# Minibinder variants against a GAD-related domain

The target was a GAD-related domain-containing protein from Bacillales.

Target sequence: MEHIVMSDFISIDRVTEDMCTKYSGSVPDELLNIWREFGMGTFLGGYLKLINPDDFHDILEEGYFRSEVSIPIFATSMGDIITWEDNRYVRKLNYRMGTFEGIAAGFEFFLDDLASDYFKEKYFDLAQYQEAVEQWGEPATTNVLATFHY

Starting binder: SIEEIVDPIKHLIEPIKEIRKVSSEPEEINKIIENAERIVSTESPEEIEEAANRIAETVLRLRSKLPKEEFKELEFYAYNTYRYALKLIKELRS

Co-folded model of the target and the binder:
């Protein structure tokens, strides 16, 4: 397991085994492992918060037509909700702008992409996050993105 | 496992088919679909790599031909198909 992007994690709460059992089969095993290892809390400089889906269920139902197949798994410091949808997609929901875009087609890909300055600039309000620090040496993710984007 | 990589690709093909239905470039989008189908029907890393590269080439051609929001949606599905194809090649060669 490689959770380098969670190196600055600040725990706010623990996750019970009851919660892990409730969501087993509905969220990626990698997320369950993160819940068990880190609990709920913030990371990525405070931009992302690993949230308890139970706390965000009503908000999702009020504003997103696909809420029945979506599990809210992160919130951003800008008020966006990131969901695990159809057991396949990571999607970012921006209710202020009314956009509901897919950002990864797999949770493992999402975790890998959190290390990418390009991904963060494209989808997050952290254009300067990791500024000039590690734009090199990104593994296969950087190479694949360059293939599609220039 | 192989199936854990192939199954996502199969599901990524379906939204590309939906885009094809409404696109001004259905023949080019069909090339993406055909190559994605080839990726899931062969065990040859060389054929998978060729098909993945053809998907990337087709997406690059379409950037200037499709409306911006349609291209953004297509690019998401095609990029992830390409990415799973690379993972499949690695698994088959291991």

All structures and binding outcomes here came from computational predictions, not from measurements.

## 1. H11Y+R63K+R83I

In the starting binder, the first reference, H11 hydrogen-bonded to target R88, R63 grazed target F148, H149 and Y150, and R83 lay against target F109 while pairing with D113. The variant scored far below the reference and had no reliable pose. Losing the R83 salt bridge may have contributed, but the changes could not be separated.

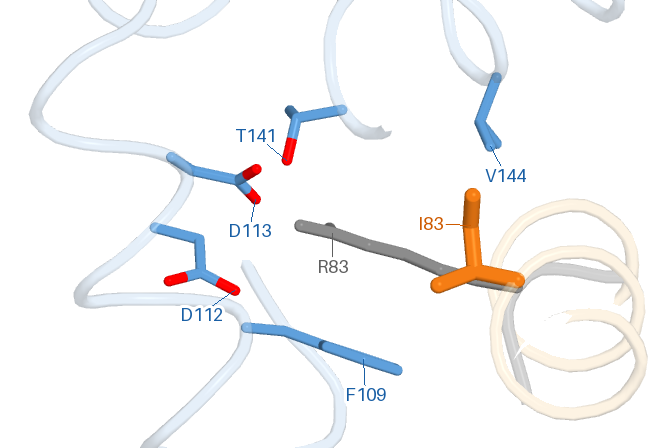
R83I near target F109 and D113, overlaid on the reference pose, with the old side chain gray, the new one orange and target residues blue. Dashes in these pictures mark polar contacts in a single prediction; a bond that most other predictions lack is treated as absent in the text.

## 2. P8Q+L12M+N80S

On binder helix 1, P8 had no stable contact and L12 only brushed target Y89 and A105; on helix 4, N80 hydrogen-bonded to the backbone of A105. Predicted affinity rose, and this variant became the reference.

The pose shifted: Q8 hydrogen-bonded to target R88, M12 packed against Y89, and S80 kept only a faint contact with A105. The gains on helix 1 probably outweighed the lost backbone bond, though no single change could yet be credited.

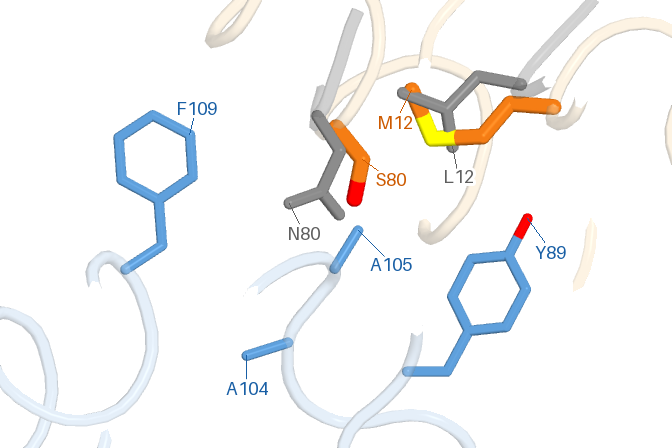
N80S and L12M with target Y89, A104, A105 and F109.

## 3. F76K

Binder F76, on helix 4, rested on target Y89 and the strand from G102 to A105. Lysine was predicted to be very harmful, and no credible complex emerged. The small glycine and alanines there probably offered a flat, nonpolar seat, suited to a ring but not to a flexible, charged chain.

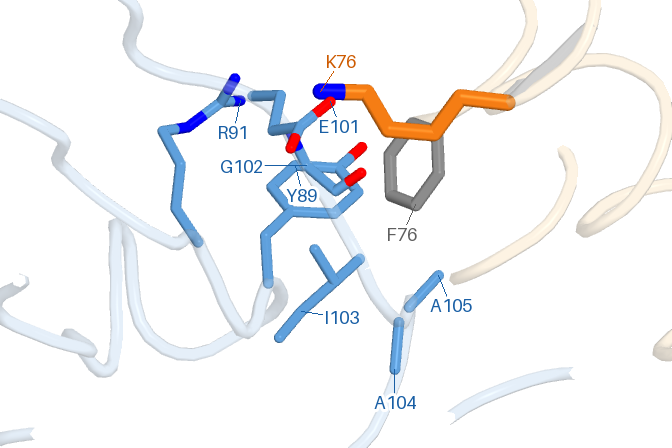
F76K overlaid on the reference pose, beside target Y89 and G102 to A105.

## 4. E75D+F76Y+Y84W

In the reference, E75 formed a salt bridge with target K122, next to F76 on its strand. Binder Y84 hydrogen-bonded to the backbone of target A105 and packed against A105 and F109. The variant was predicted to bind far worse, with no dependable pose. Each change kept the chemical class but altered size, suggesting a tight fit at one or more of these sites.

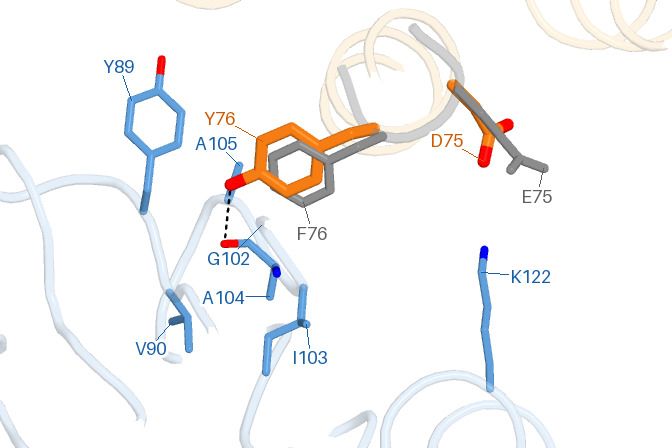
F76Y and E75D with target Y89, G102 to A105, and K122.

## 5. R83L+Y84V+K87Q

These helix 4 residues supplied polar links to the target: R83 to D113, Y84 to the A105 backbone, and K87 to E108. Predicted affinity fell sharply.

All those links disappeared. V84 and Q87 packed against target F109, which L83 scarcely reached, and binder Q8 gained hydrogen bonds to the backbone of R88 and A105. These contacts apparently could not replace charge pairing and the tyrosine's hydrogen bond.

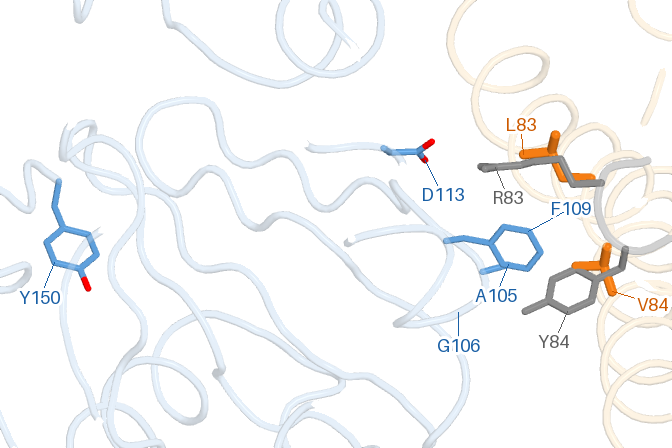
Y84V and R83L with target A105, F109 and D113.

## 6. E75I+F76Y+Y84R

The changes replaced the binder's acidic partner for target K122 and its aromatic contacts with Y89, A105 and F109. This variant scored far below the reference and could not be placed with confidence. Isoleucine cannot form a salt bridge, and arginine put charge where a ring had packed, but the blame could not be apportioned.

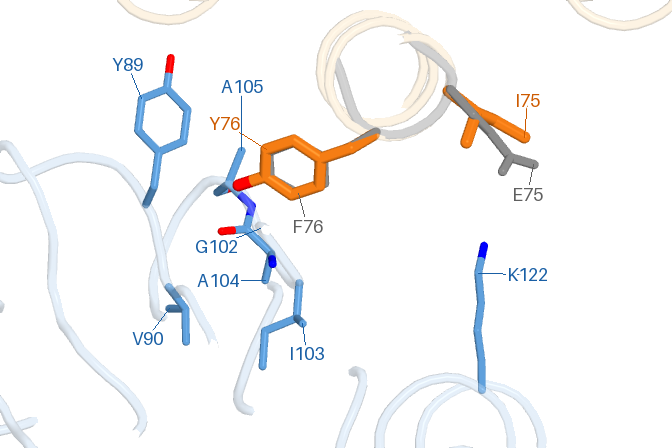
F76Y and E75I overlaid on the reference pose, near target Y89, G102 to A105, and K122.

## 7. M12R+F76I+L86P

Binder M12 and F76 both leaned on target Y89, whereas L86 made no lasting target contact. The combination was predicted to be severely harmful, leaving the pose uncertain. Isoleucine lacks phenylalanine's flat face, and proline could have distorted helix 4; either was a plausible cause.

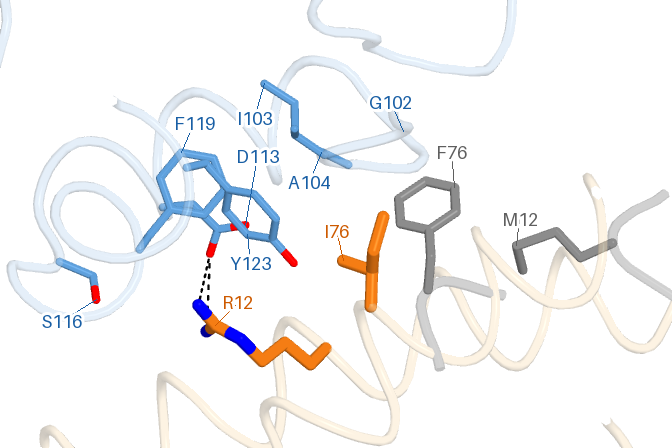
F76I and M12R with target G102 to A104, D113, S116 and F119.

## 8. M12R+E75Q+L86M

In the reference, M12 touched target Y89, E75 paired with target K122, and L86 had no steady partner. Predicted affinity dropped steeply, and no convincing pose was found. Arginine may have been unwelcome near target R88, while glutamine removed the charge facing K122. The shared result with the previous variant cast suspicion on M12R without isolating it.

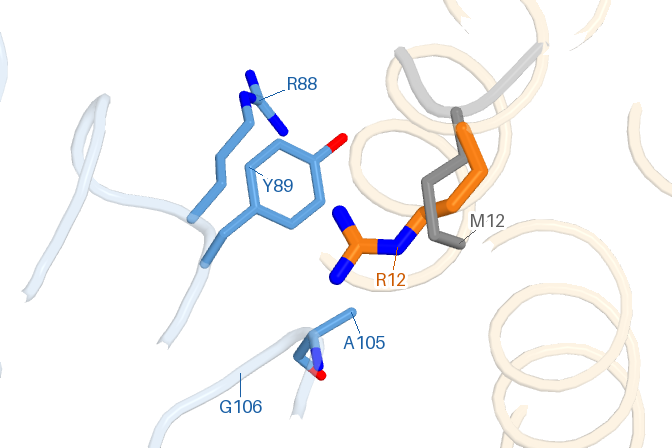
M12R overlaid on the reference pose, near target R88, Y89 and A105.

## 9. H11Y+E75D+Y77W

Binder H11 hydrogen-bonded to target R88, Y77 packed against Y89, and E75 reached K122. The variant scored well below the reference, a large loss with no trustworthy pose. Bigger rings may have crowded R88 and Y89, or the shorter acid may have missed K122.

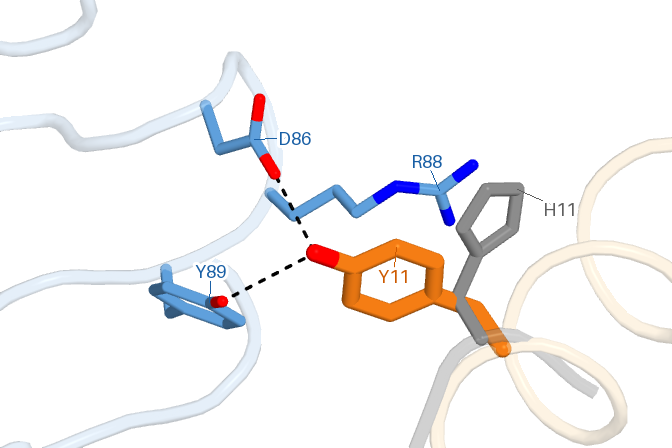
H11Y beside target D86, R88 and Y89.

## 10. F76H

This change exchanged the binder's phenyl ring over target Y89 and G102 to A105 for an imidazole. It was predicted to bind much worse, and its placement was unreliable. Aromaticity alone seemed insufficient, perhaps because histidine is smaller and its nitrogens are costly to bury without partners.

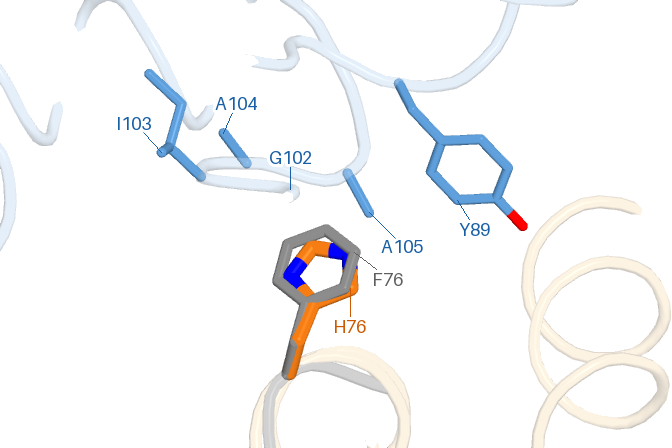
F76H overlaid on the reference pose, against target Y89 and G102 to A105.

## 11. M12L

Binder M12, which packed against target Y89, reverted to the starting leucine. Predicted affinity fell. L12 still touched Y89, so the contacts did not explain the difference, although unbranched methionine may have fitted the ring more closely. This supported a share for L12M in the gain of variant 2.

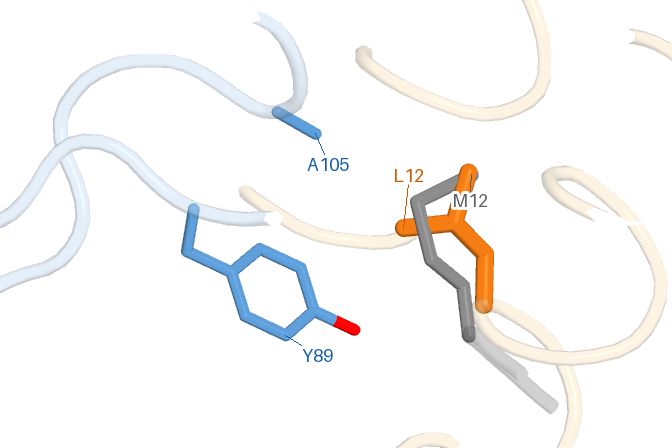
M12L with target Y89 and A105.

## 12. F76Y

Here only a hydroxyl was added to the binder ring lying on target Y89 and G102 to A105. That was predicted to be very harmful, with no well-defined pose. The site probably had neither room nor a partner for the hydroxyl. This change alone could have accounted for the losses in variants 4 and 6, leaving their other changes unjudged.

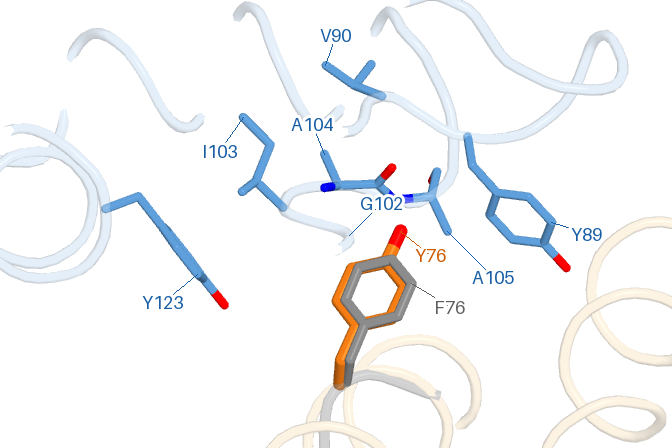
F76Y overlaid on the reference pose, near target Y89, V90 and G102 to A105.

## 13. Y84D

Binder Y84 lay against target A105 and F109 and hydrogen-bonded to the A105 backbone. With aspartate, the variant scored far below the reference.

D84 hardly touched F109 and lost A105, while binder Q8 also let go of target R88. The position appeared to need both nonpolar bulk and a hydrogen-bond donor with tyrosine's reach, and a short acid offered neither.

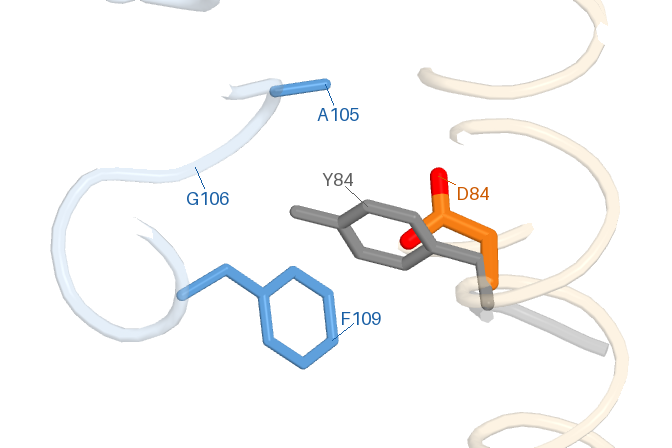
Y84D beside target A105, G106 and F109.

## 14. E75T

Binder E75, the salt-bridge partner of target K122, became threonine. The variant was predicted to bind worse. T75 had no persistent target contact, presumably being too short and lacking the charge. The bridge thus looked useful, though less critical than the neighboring F76.

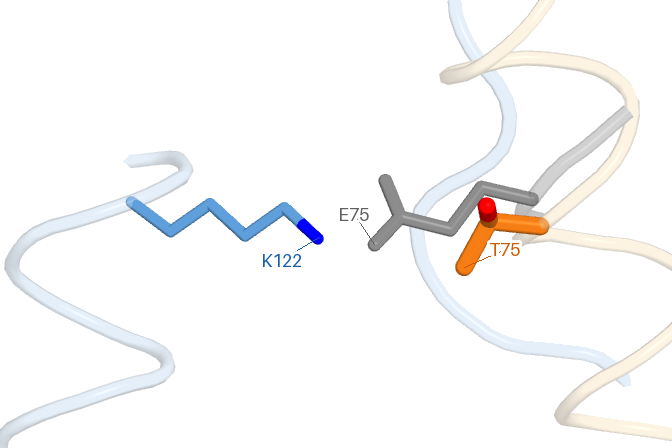
E75T with target K122.

## 15. D7R+F76N+K87Y

Binder D7 and K87 formed salt bridges with target R88 and E108, respectively, and F76 covered the target strand. Predicted affinity plunged, and the pose was unresolved. A small polar residue at 76 could have been enough, judging by the earlier variants, and R7 would also have set like charges against each other at R88.

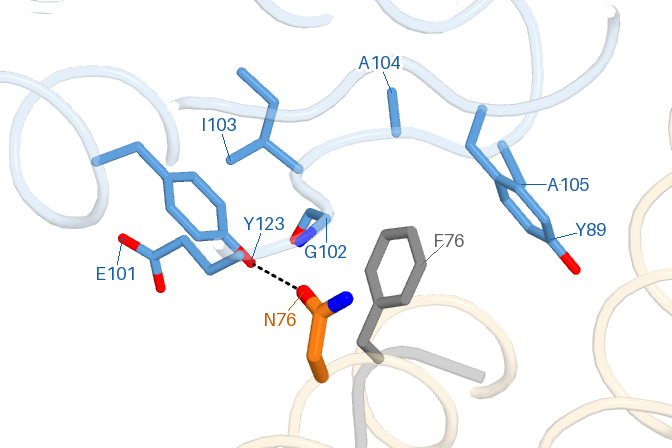
F76N with target Y89 and G102 to A105.

## 16. D7Y

On binder helix 1, D7 paired with target R88. Tyrosine in its place was predicted to be harmful. The pose shifted and Y7 only skimmed R88. Tyrosine can stack on arginine, but here a negative charge seemed the more effective partner.

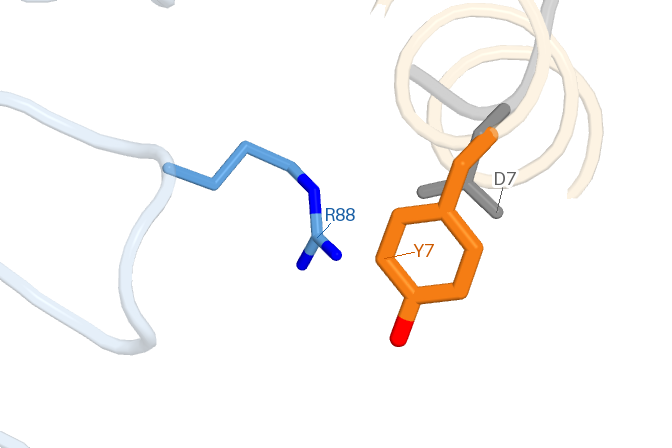
D7Y beside target R88.

## 17. P15V

Binder P15 sat within helix 1 without a steady target contact. The valine variant scored above the reference and replaced it.

V15 made no stable contact either, but the pose shifted and binder Q8 gained a hydrogen bond to target Y89. The effect was probably indirect: removing proline restores a backbone hydrogen-bond donor, which may have relaxed the helix and repositioned Q8.

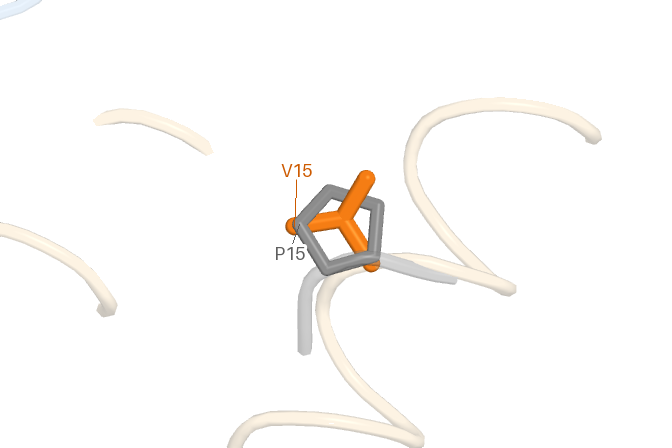
P15V, with no target residue close enough to be drawn.

## What the predictions favored

Variant 17 was the best design, carrying P8Q+L12M+N80S+P15V. It scored far above the starting binder and had a confidently modelled interface.

Final binder: SIEEIVDQIKHMIEVIKEIRKVSSEPEEINKIIENAERIVSTESPEEIEEAANRIAETVLRLRSKLPKEEFKELEFYAYSTYRYALKLIKELRS

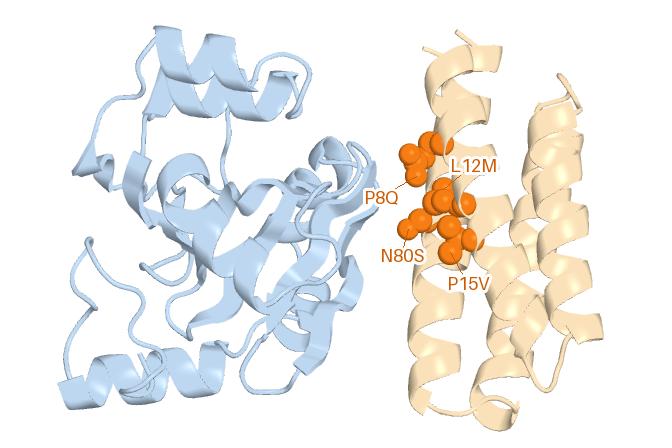
The final complex, with the target pale blue, the binder pale orange and side chains that differ from the start as orange spheres.

The predictions favored two aromatic anchors on binder helix 4: phenylalanine at 76, on target Y89 and G102 to A105, and tyrosine at 84, packing on F109 and hydrogen-bonding to the A105 backbone. Around them, complementary charges linked binder D7 to target R88, E75 to K122, R83 to D113 and K87 to E108. Single changes supported the first two pairs; R83 and K87 were changed only in combinations.

Target R88 and Y89 were also served by binder Q8 and H11, which supplied hydrogen bonds, and by M12 and Y77, which packed on Y89. Methionine was preferred to leucine at 12, and valine to proline at 15.

The predictions argued against adding polarity at 76, even one hydroxyl, against a short acid at 84, and against removing the negative charges at 7 and 75.